Scientist: The binder covers a mostly helical surface near the N-terminus of an ArsR/SmtB family transcription factor from Halobacteria, reaching a short loop and helices farther along the chain.

The target sequence is MTELPADEIFERHADLCQVLCNAKRQKMLYVLKDGERTVTDLAETTDIPQPTVSQHLRKMRDKGVVTKRTEGNRSYYTIRDDRLVEASMKIREVLFDTLEEEQTLGLEA

The starting minibinder is SGLEELIAAIRRLMEEQMAEFRRQFAGKDTRDAALSFVLIGLTLLEQARLQGRTPEGRRRVLETARRIFERNAEAMAEDYR

Computed backbone of the complex, before any changes:
């Protein structure tokens, strides 16, 4: 007899899909794959304004994609699981494949 | 079958939400939002296959689908403001 997953797992999966479908958040995750960063580090590396970086980090933290640790006056963010970068890259691949297919076939609506 | 009807209802709900989002943000590139609705739809179809074999399971899955699509629409709208 196979146990069914809890309803919450499907809701959390949907939340992850939503969070990962954003180009700025994908860029931040790509930078974070190389190690923890402060908001200032992320803003400089991604060329995204610091208030915008902070807003997206909050969204990703609320959904369990990144974690924050505080040391002194600085907050450092890390990816909770490296597989989230892989998932983000797969989503981007789907988007690019769809665009390339539409351009090649001339089937854009 | 009851499962086939549930799957069709989820697909219709997804398509309705995508169409409404596209109207709300006409003139903008809404492809990220569209992809989010599709990926969420795939998750709900998996839930339907696992939990949609009884009438109560199908009801719960459909309630979940409505809630999740509405929440996704609101969250994606924040990204487009």

How do they meet?

Colleague: Binder helix 2 lies along a largely nonpolar strip that includes target F10, A14, C17, C21 and I91. Helix 3 faces charged and polar target residues, including D7, E11, D15, Q18, R25 and K59. All structures and effects on binding here come from computational prediction, not measurement.

Scientist: In helix 2, binder Q51 hydrogen-bonds to target D7 and the backbone of P5. What does Q51F do?

Colleague: The modelled interface deteriorates, with no reliable placement for the binder. Phenylalanine cannot make those hydrogen bonds, which may explain it.

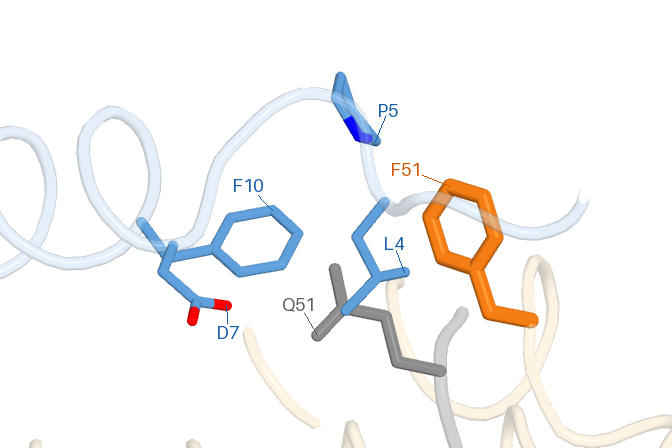
Q51F near target P5, D7 and F10, with the old side chain gray, the new one orange and target residues blue. In every panel, a dashed line is a polar contact in that particular model; only those that persist from model to model count as bonds in the text.

Scientist: Binder E46 touches target F10, while D79, in helix 3, hydrogen-bonds to target N22 and forms salt bridges with R25 and K59. What about E46K/D79N?

Colleague: It is predicted to impair binding severely, and the docking becomes uncertain. Removing the negative charge beside two basic residues is a plausible cause, though E46K could contribute.

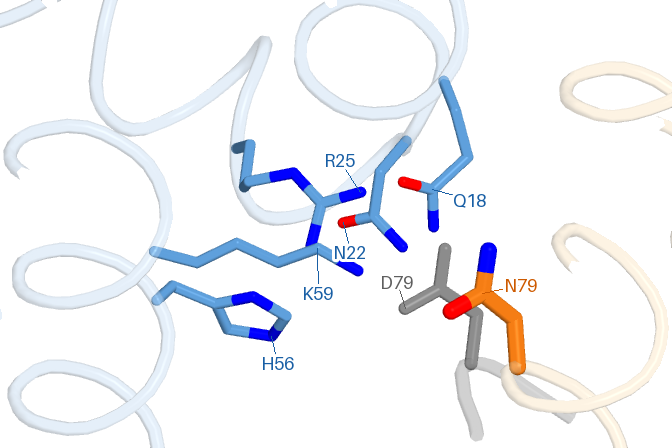
D79N with target N22, R25 and K59.

Scientist: N72S/D79P changes that same aspartate, plus a helix 3 asparagine resting against target Q18. How does it fare?

Colleague: The modelled interface deteriorates sharply, leaving no dependable arrangement. Proline removes the charge and tends to disrupt helices, while serine has less reach. Either could matter.

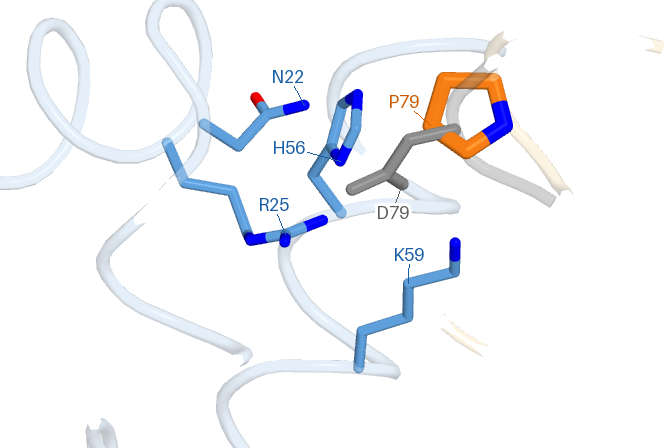
D79P overlaid on the earlier pose, near target N22, R25 and K59.

Scientist: In helix 2, binder S36 sits against target C21, and Q47 against F10. What happens with S36E/Q47M?

Colleague: This mutant is predicted to be strongly deleterious, and its position on the target is unresolved. Glutamate may be too large and charged for the spot beside C21, but the pair cannot tell us about methionine alone.

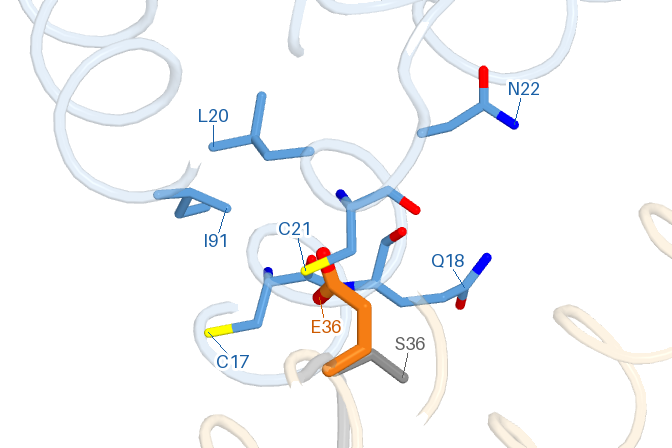
S36E overlaid on the earlier pose, near target C17, Q18 and C21.

Scientist: Also in helix 2, R31 contacts target L99, and L39 contacts C17 and I91. And R31K/L39I?

Colleague: That is predicted to impair binding. The binder shifts: K31 has no consistent partner, and I39 meets target C17, C21 and L95. Binder D32 and L35 leave C21, and E46 leaves F10, suggesting that the helix sits less well.

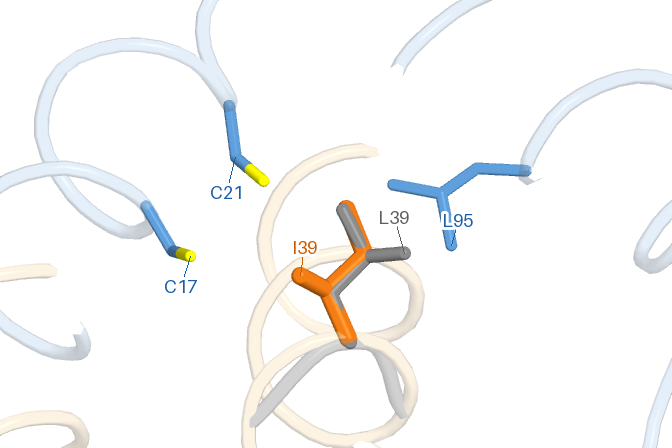
L39I near target C17, C21 and L95, with the old binder overlaid on the new pose.

Scientist: In helix 3, A75 touches target Q18, and E78 forms a salt bridge with K59. What does A75H/E78W give?

Colleague: The modelled interface deteriorates, and no clear binding geometry emerges. Added bulk or the missing charge pair could be responsible.

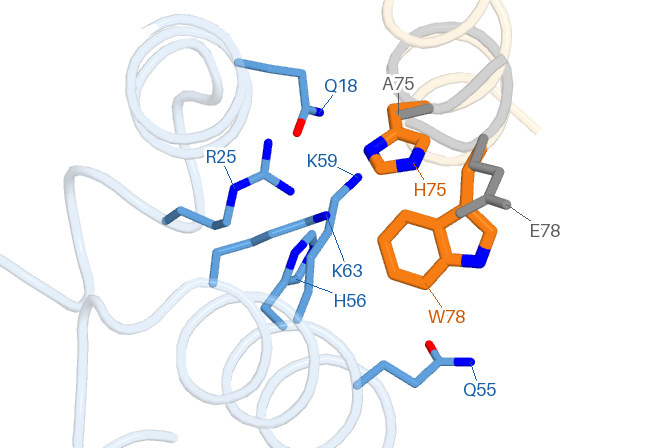
A75H/E78W near target Q18, R25 and K59.

Scientist: Binder R71, in helix 3, pairs with target D15 but lies near the positive K63. How does R71F do?

Colleague: It is predicted to be highly deleterious, with no trustworthy placement. The salt bridge probably outweighs any repulsion from K63, and phenylalanine is a poor partner for an acidic surface.

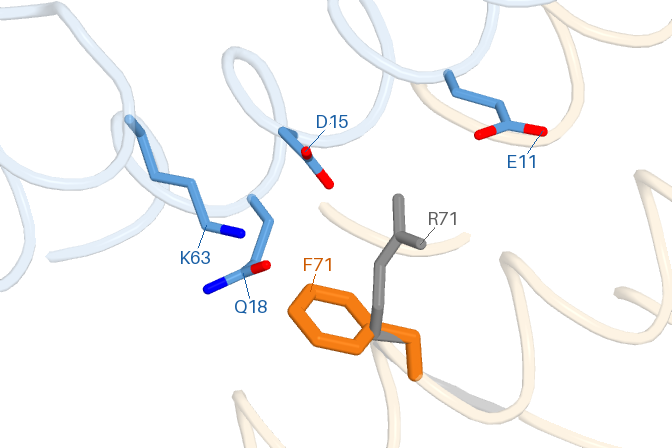
R71F overlaid on the earlier pose, near target E11, D15 and K63.

Scientist: What about L39I alone, at the leucine against target C17 and I91?

Colleague: The modelled interface deteriorates, and the docking is uncertain, so this mutation is costly even without R31K. Isoleucine is similarly hydrophobic but branches closer to the backbone, which suggests that shape matters here.

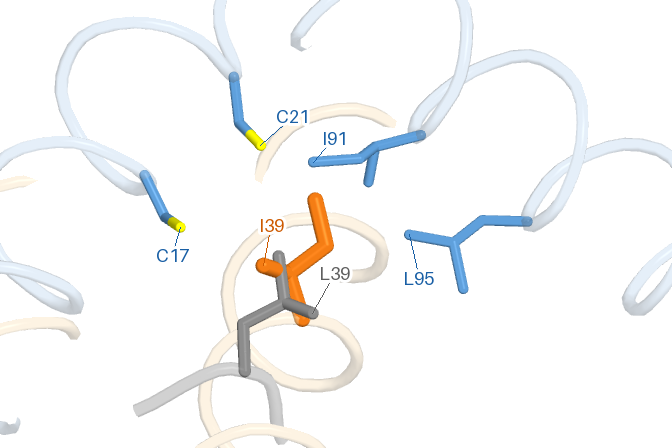
L39I among target C17, C21, I91 and L95.

Scientist: Binder I68, in helix 3, lies against target E11 and A14. What follows from I68H?

Colleague: A large deterioration of the modelled interface, with no settled orientation. A polar ring probably fits less well than an aliphatic side chain against A14 and the carbon stem of E11.

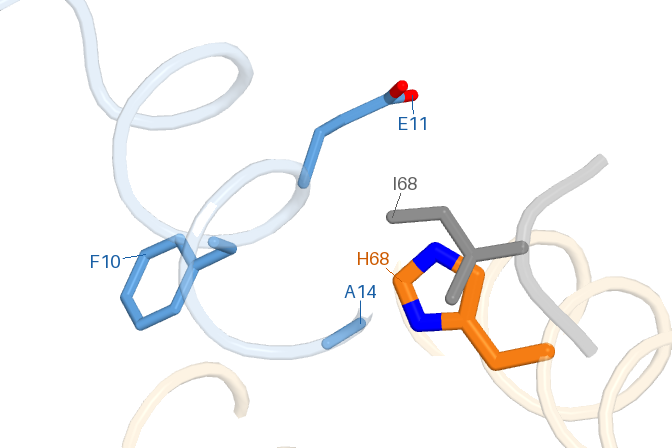
I68H near target F10, E11 and A14.

Scientist: Back at the glutamine touching target F10, what does Q47E do?

Colleague: It is predicted to impair binding greatly, and the binder cannot be placed reliably. The size hardly changes, so the likely problem is a negative charge beside target F10 and the acidic D7.

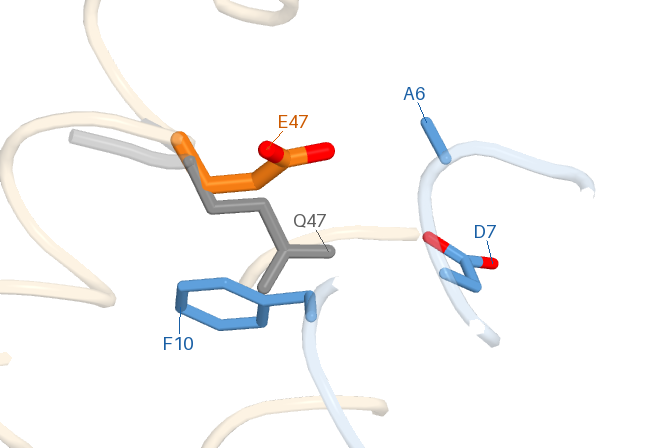
Q47E near target A6, D7 and F10.

Scientist: Binder S36 touches target C21. T43, in helix 2, touches F10 and H13 and hydrogen-bonds to the histidine. How about S36F/T43Y?

Colleague: The modelled interface deteriorates badly, with no convincing fit. Large rings replace small side chains on the contact face, and either might hold the helix away from the target.

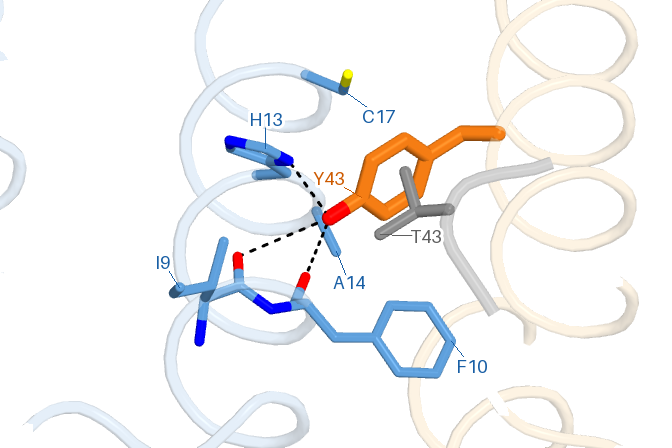
T43Y near target F10, H13 and A14.

Scientist: I68K/A75T changes the binder residues against target E11 and A14, and against Q18. What is the result?

Colleague: The pair is predicted to be strongly deleterious, leaving the docking in doubt. Lysine might have paired with E11, but like histidine it probably suits A14 poorly. Threonine's share is unknown.

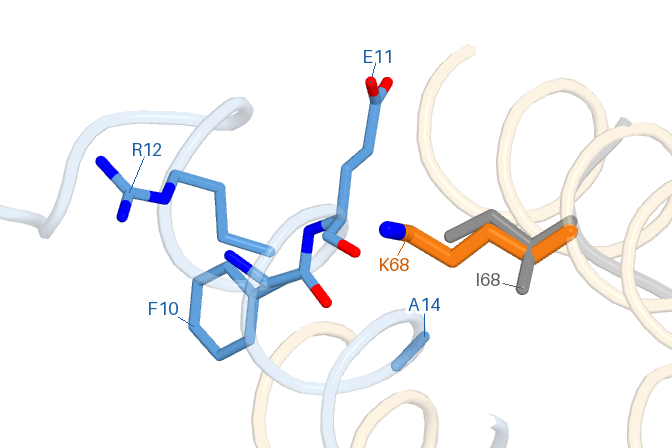
I68K overlaid on the earlier pose, near target F10, E11 and A14.

Scientist: In helix 2, D32 rests on target C21, and Q47 on F10. What about D32N/Q47M?

Colleague: The modelled interface improves, and this becomes the best design so far. N32 keeps C21 and adds a hydrogen bond to target Q26. M47 lies against both D7 and F10, although binder Q51 loses its hydrogen bond to D7. The amide's ability to donate a hydrogen bond, or methionine's nonpolar reach, could explain the gain. Methionine is evidently tolerated, which casts suspicion on S36E in the earlier pair.

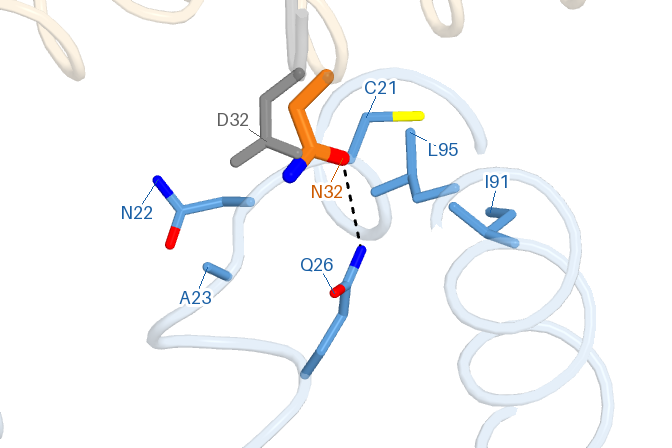
D32N near target C21, N22 and Q26.

Scientist: On that design, T43 still touches target F10 and hydrogen-bonds to H13, while L50, farther along helix 2, only grazes F10. What does T43V/L50Y do?

Colleague: It is predicted to be beneficial, and both mutations are carried forward. V43 retains contact with F10 and H13 without the hydrogen bond, and Y50 settles against F10. Valine is a nonpolar match for threonine's shape, and tyrosine offers a broad ring, so F10 may be better covered. Their contributions cannot be separated.

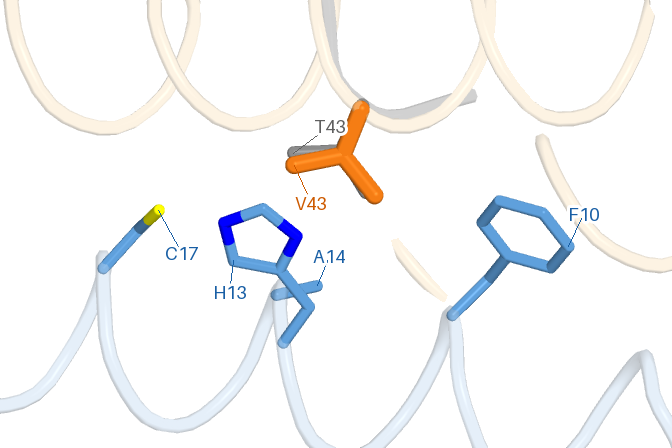
T43V near target F10, H13 and A14.

Scientist: Next comes S36A, at the serine against target C21. How does it compare?

Colleague: This is predicted to improve binding, so it joins the best design so far. A36 still touches C21. Binder V43 gains target A14, T64 gains E11, and N72 hydrogen-bonds to D15, while A75 leaves Q18. A small, nonpolar, helix-favoring residue may let the binder sit closer, consistent with the poor predictions for mutants carrying glutamate or phenylalanine here.

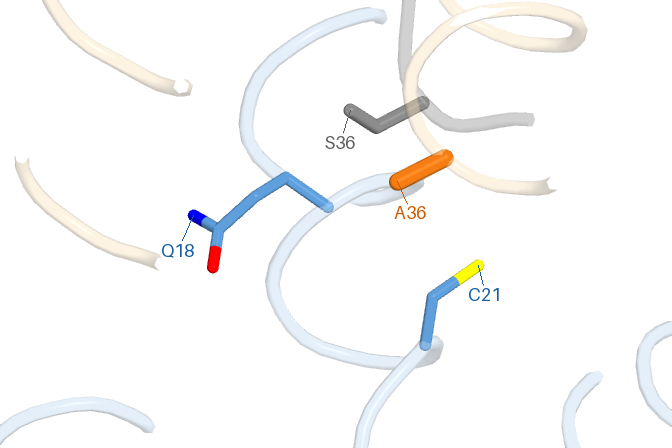
S36A beside target Q18 and C21.

Scientist: Binder L35 now nestles among target C21, I91, V94 and L95, with A36 against C21. What happens with L35M/A36E?

Colleague: The modelled interface deteriorates steeply, and no reliable complex emerges. Glutamate at 36 is again a suspect, though methionine may also fill leucine's niche less well.

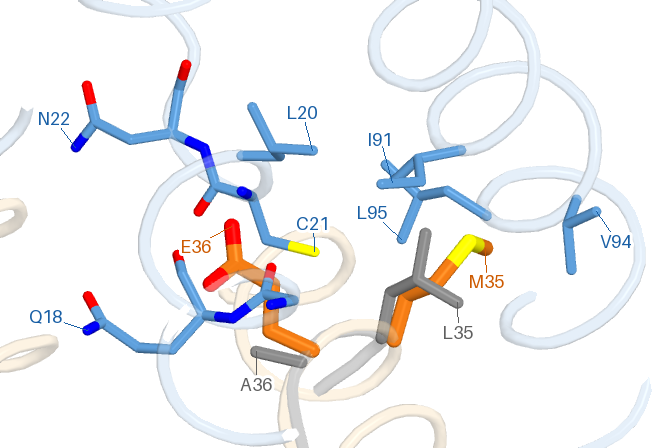
L35M/A36E overlaid on the earlier pose, near target C21, I91, V94 and L95.

Scientist: In helix 3, M76 leans on target Q18. And M76E?

Colleague: It is predicted to be deleterious. E76 touches and hydrogen-bonds to Q18. Binder A75 regains Q18 and D79 bonds to it, but the hydrogen bonds from binder N72 to Q18 and from D79 to target N22 disappear. The rearranged network is apparently a poor trade.

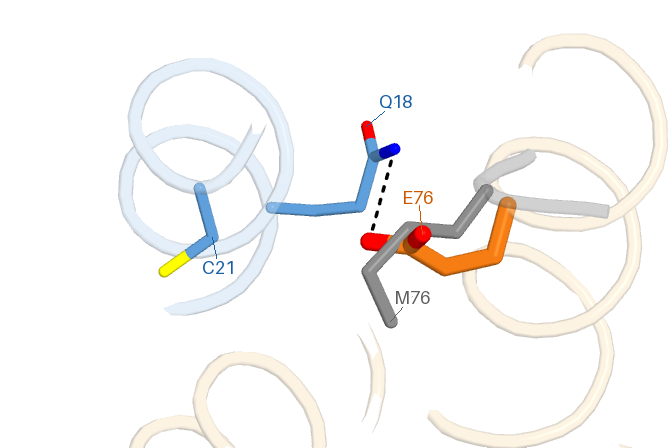
M76E beside target Q18 and C21.

Scientist: Binder R22, in helix 1, has no lasting target contact, while N72 touches target Q18 and hydrogen-bonds to it and D15. What about R22G/N72T?

Colleague: The prediction is for greatly impaired binding. G22 also stays clear of the target, and T72 touches Q18 without either hydrogen bond. Binder A75 regains Q18, but V43 loses target A14, Y50 loses F10 and T64 loses E11. The missing amide may explain this, though glycine could also destabilize helix 1.

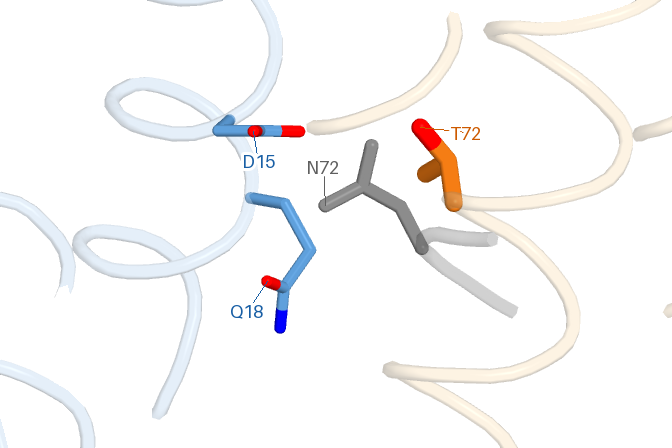
N72T beside target D15 and Q18.

Scientist: Binder M47 covers target D7 and F10, and M76 lies on Q18. What does M47K/M76K do?

Colleague: The modelled interface deteriorates. K47 keeps F10 and forms a salt bridge with D7, while K76 keeps Q18 and hydrogen-bonds to the backbone of Q18 and C21. Binder R31 also pairs with target E102. However, binder R60 loses its bridge to D7, V43 and T64 lose A14 and E11 respectively, and K76 sits near the target's positive R25. Competition for D7 and repulsion from R25 may outweigh the new bonds.

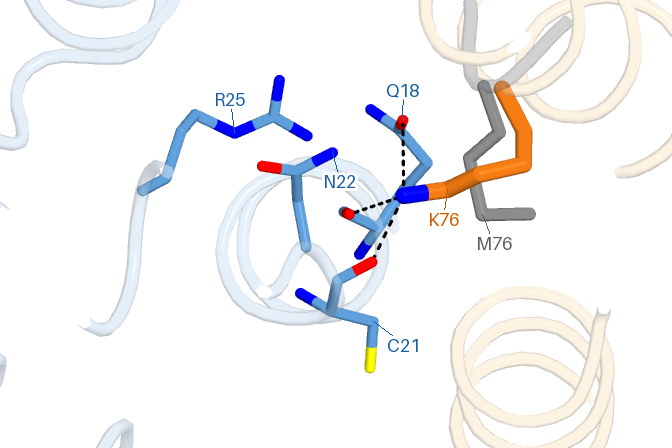
M76K near target Q18, C21 and R25.

Scientist: Which design is best overall?

Colleague: The one carrying D32N/S36A/T43V/Q47M/L50Y, all in helix 2. Its modelled interface is much improved over the start and is predicted with confidence.

Its sequence is SGLEELIAAIRRLMEEQMAEFRRQFAGKDTRNAALAFVLIGLVLLEMARYQGRTPEGRRRVLETARRIFERNAEAMAEDYR

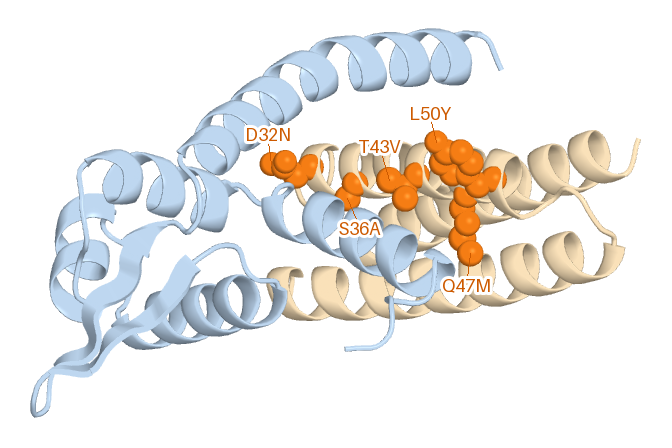
The final complex, with the target pale blue, the binder pale orange and side chains that differ from the start shown as orange spheres.

Scientist: So what does this target want from a binder?

Colleague: The predictions favor a closely fitted, largely nonpolar helix 2. Binder L35 and L39 cover the patch around target C17, C21 and I91, with a small alanine at 36 and an amide at 32 reaching target Q26. Binder V43, M47 and Y50 surround target F10, and the polar Q51 hydrogen-bonds to D7 in the final model.

On helix 3, they favor complementary charges: binder R60, R67 and R71 opposite target D7, E11 and D15, and binder E78 and D79 by the basic patch of target K59 and R25. Between these, binder I68 supplies an aliphatic contact with target A14, N72 an amide for D15 and Q18, and M76 an uncharged surface against Q18.

The clearest things to avoid are isoleucine at binder position 39, glutamate at 47 or 76, histidine at 68, and phenylalanine at 51 or 71. Paired mutations suggest, less firmly, avoiding bulk at 36 and 43, shortening the side chain at 72, or removing the acids at 78 and 79. Extra hydrogen bonds and salt bridges are not enough for a better prediction when they come at the expense of existing contacts.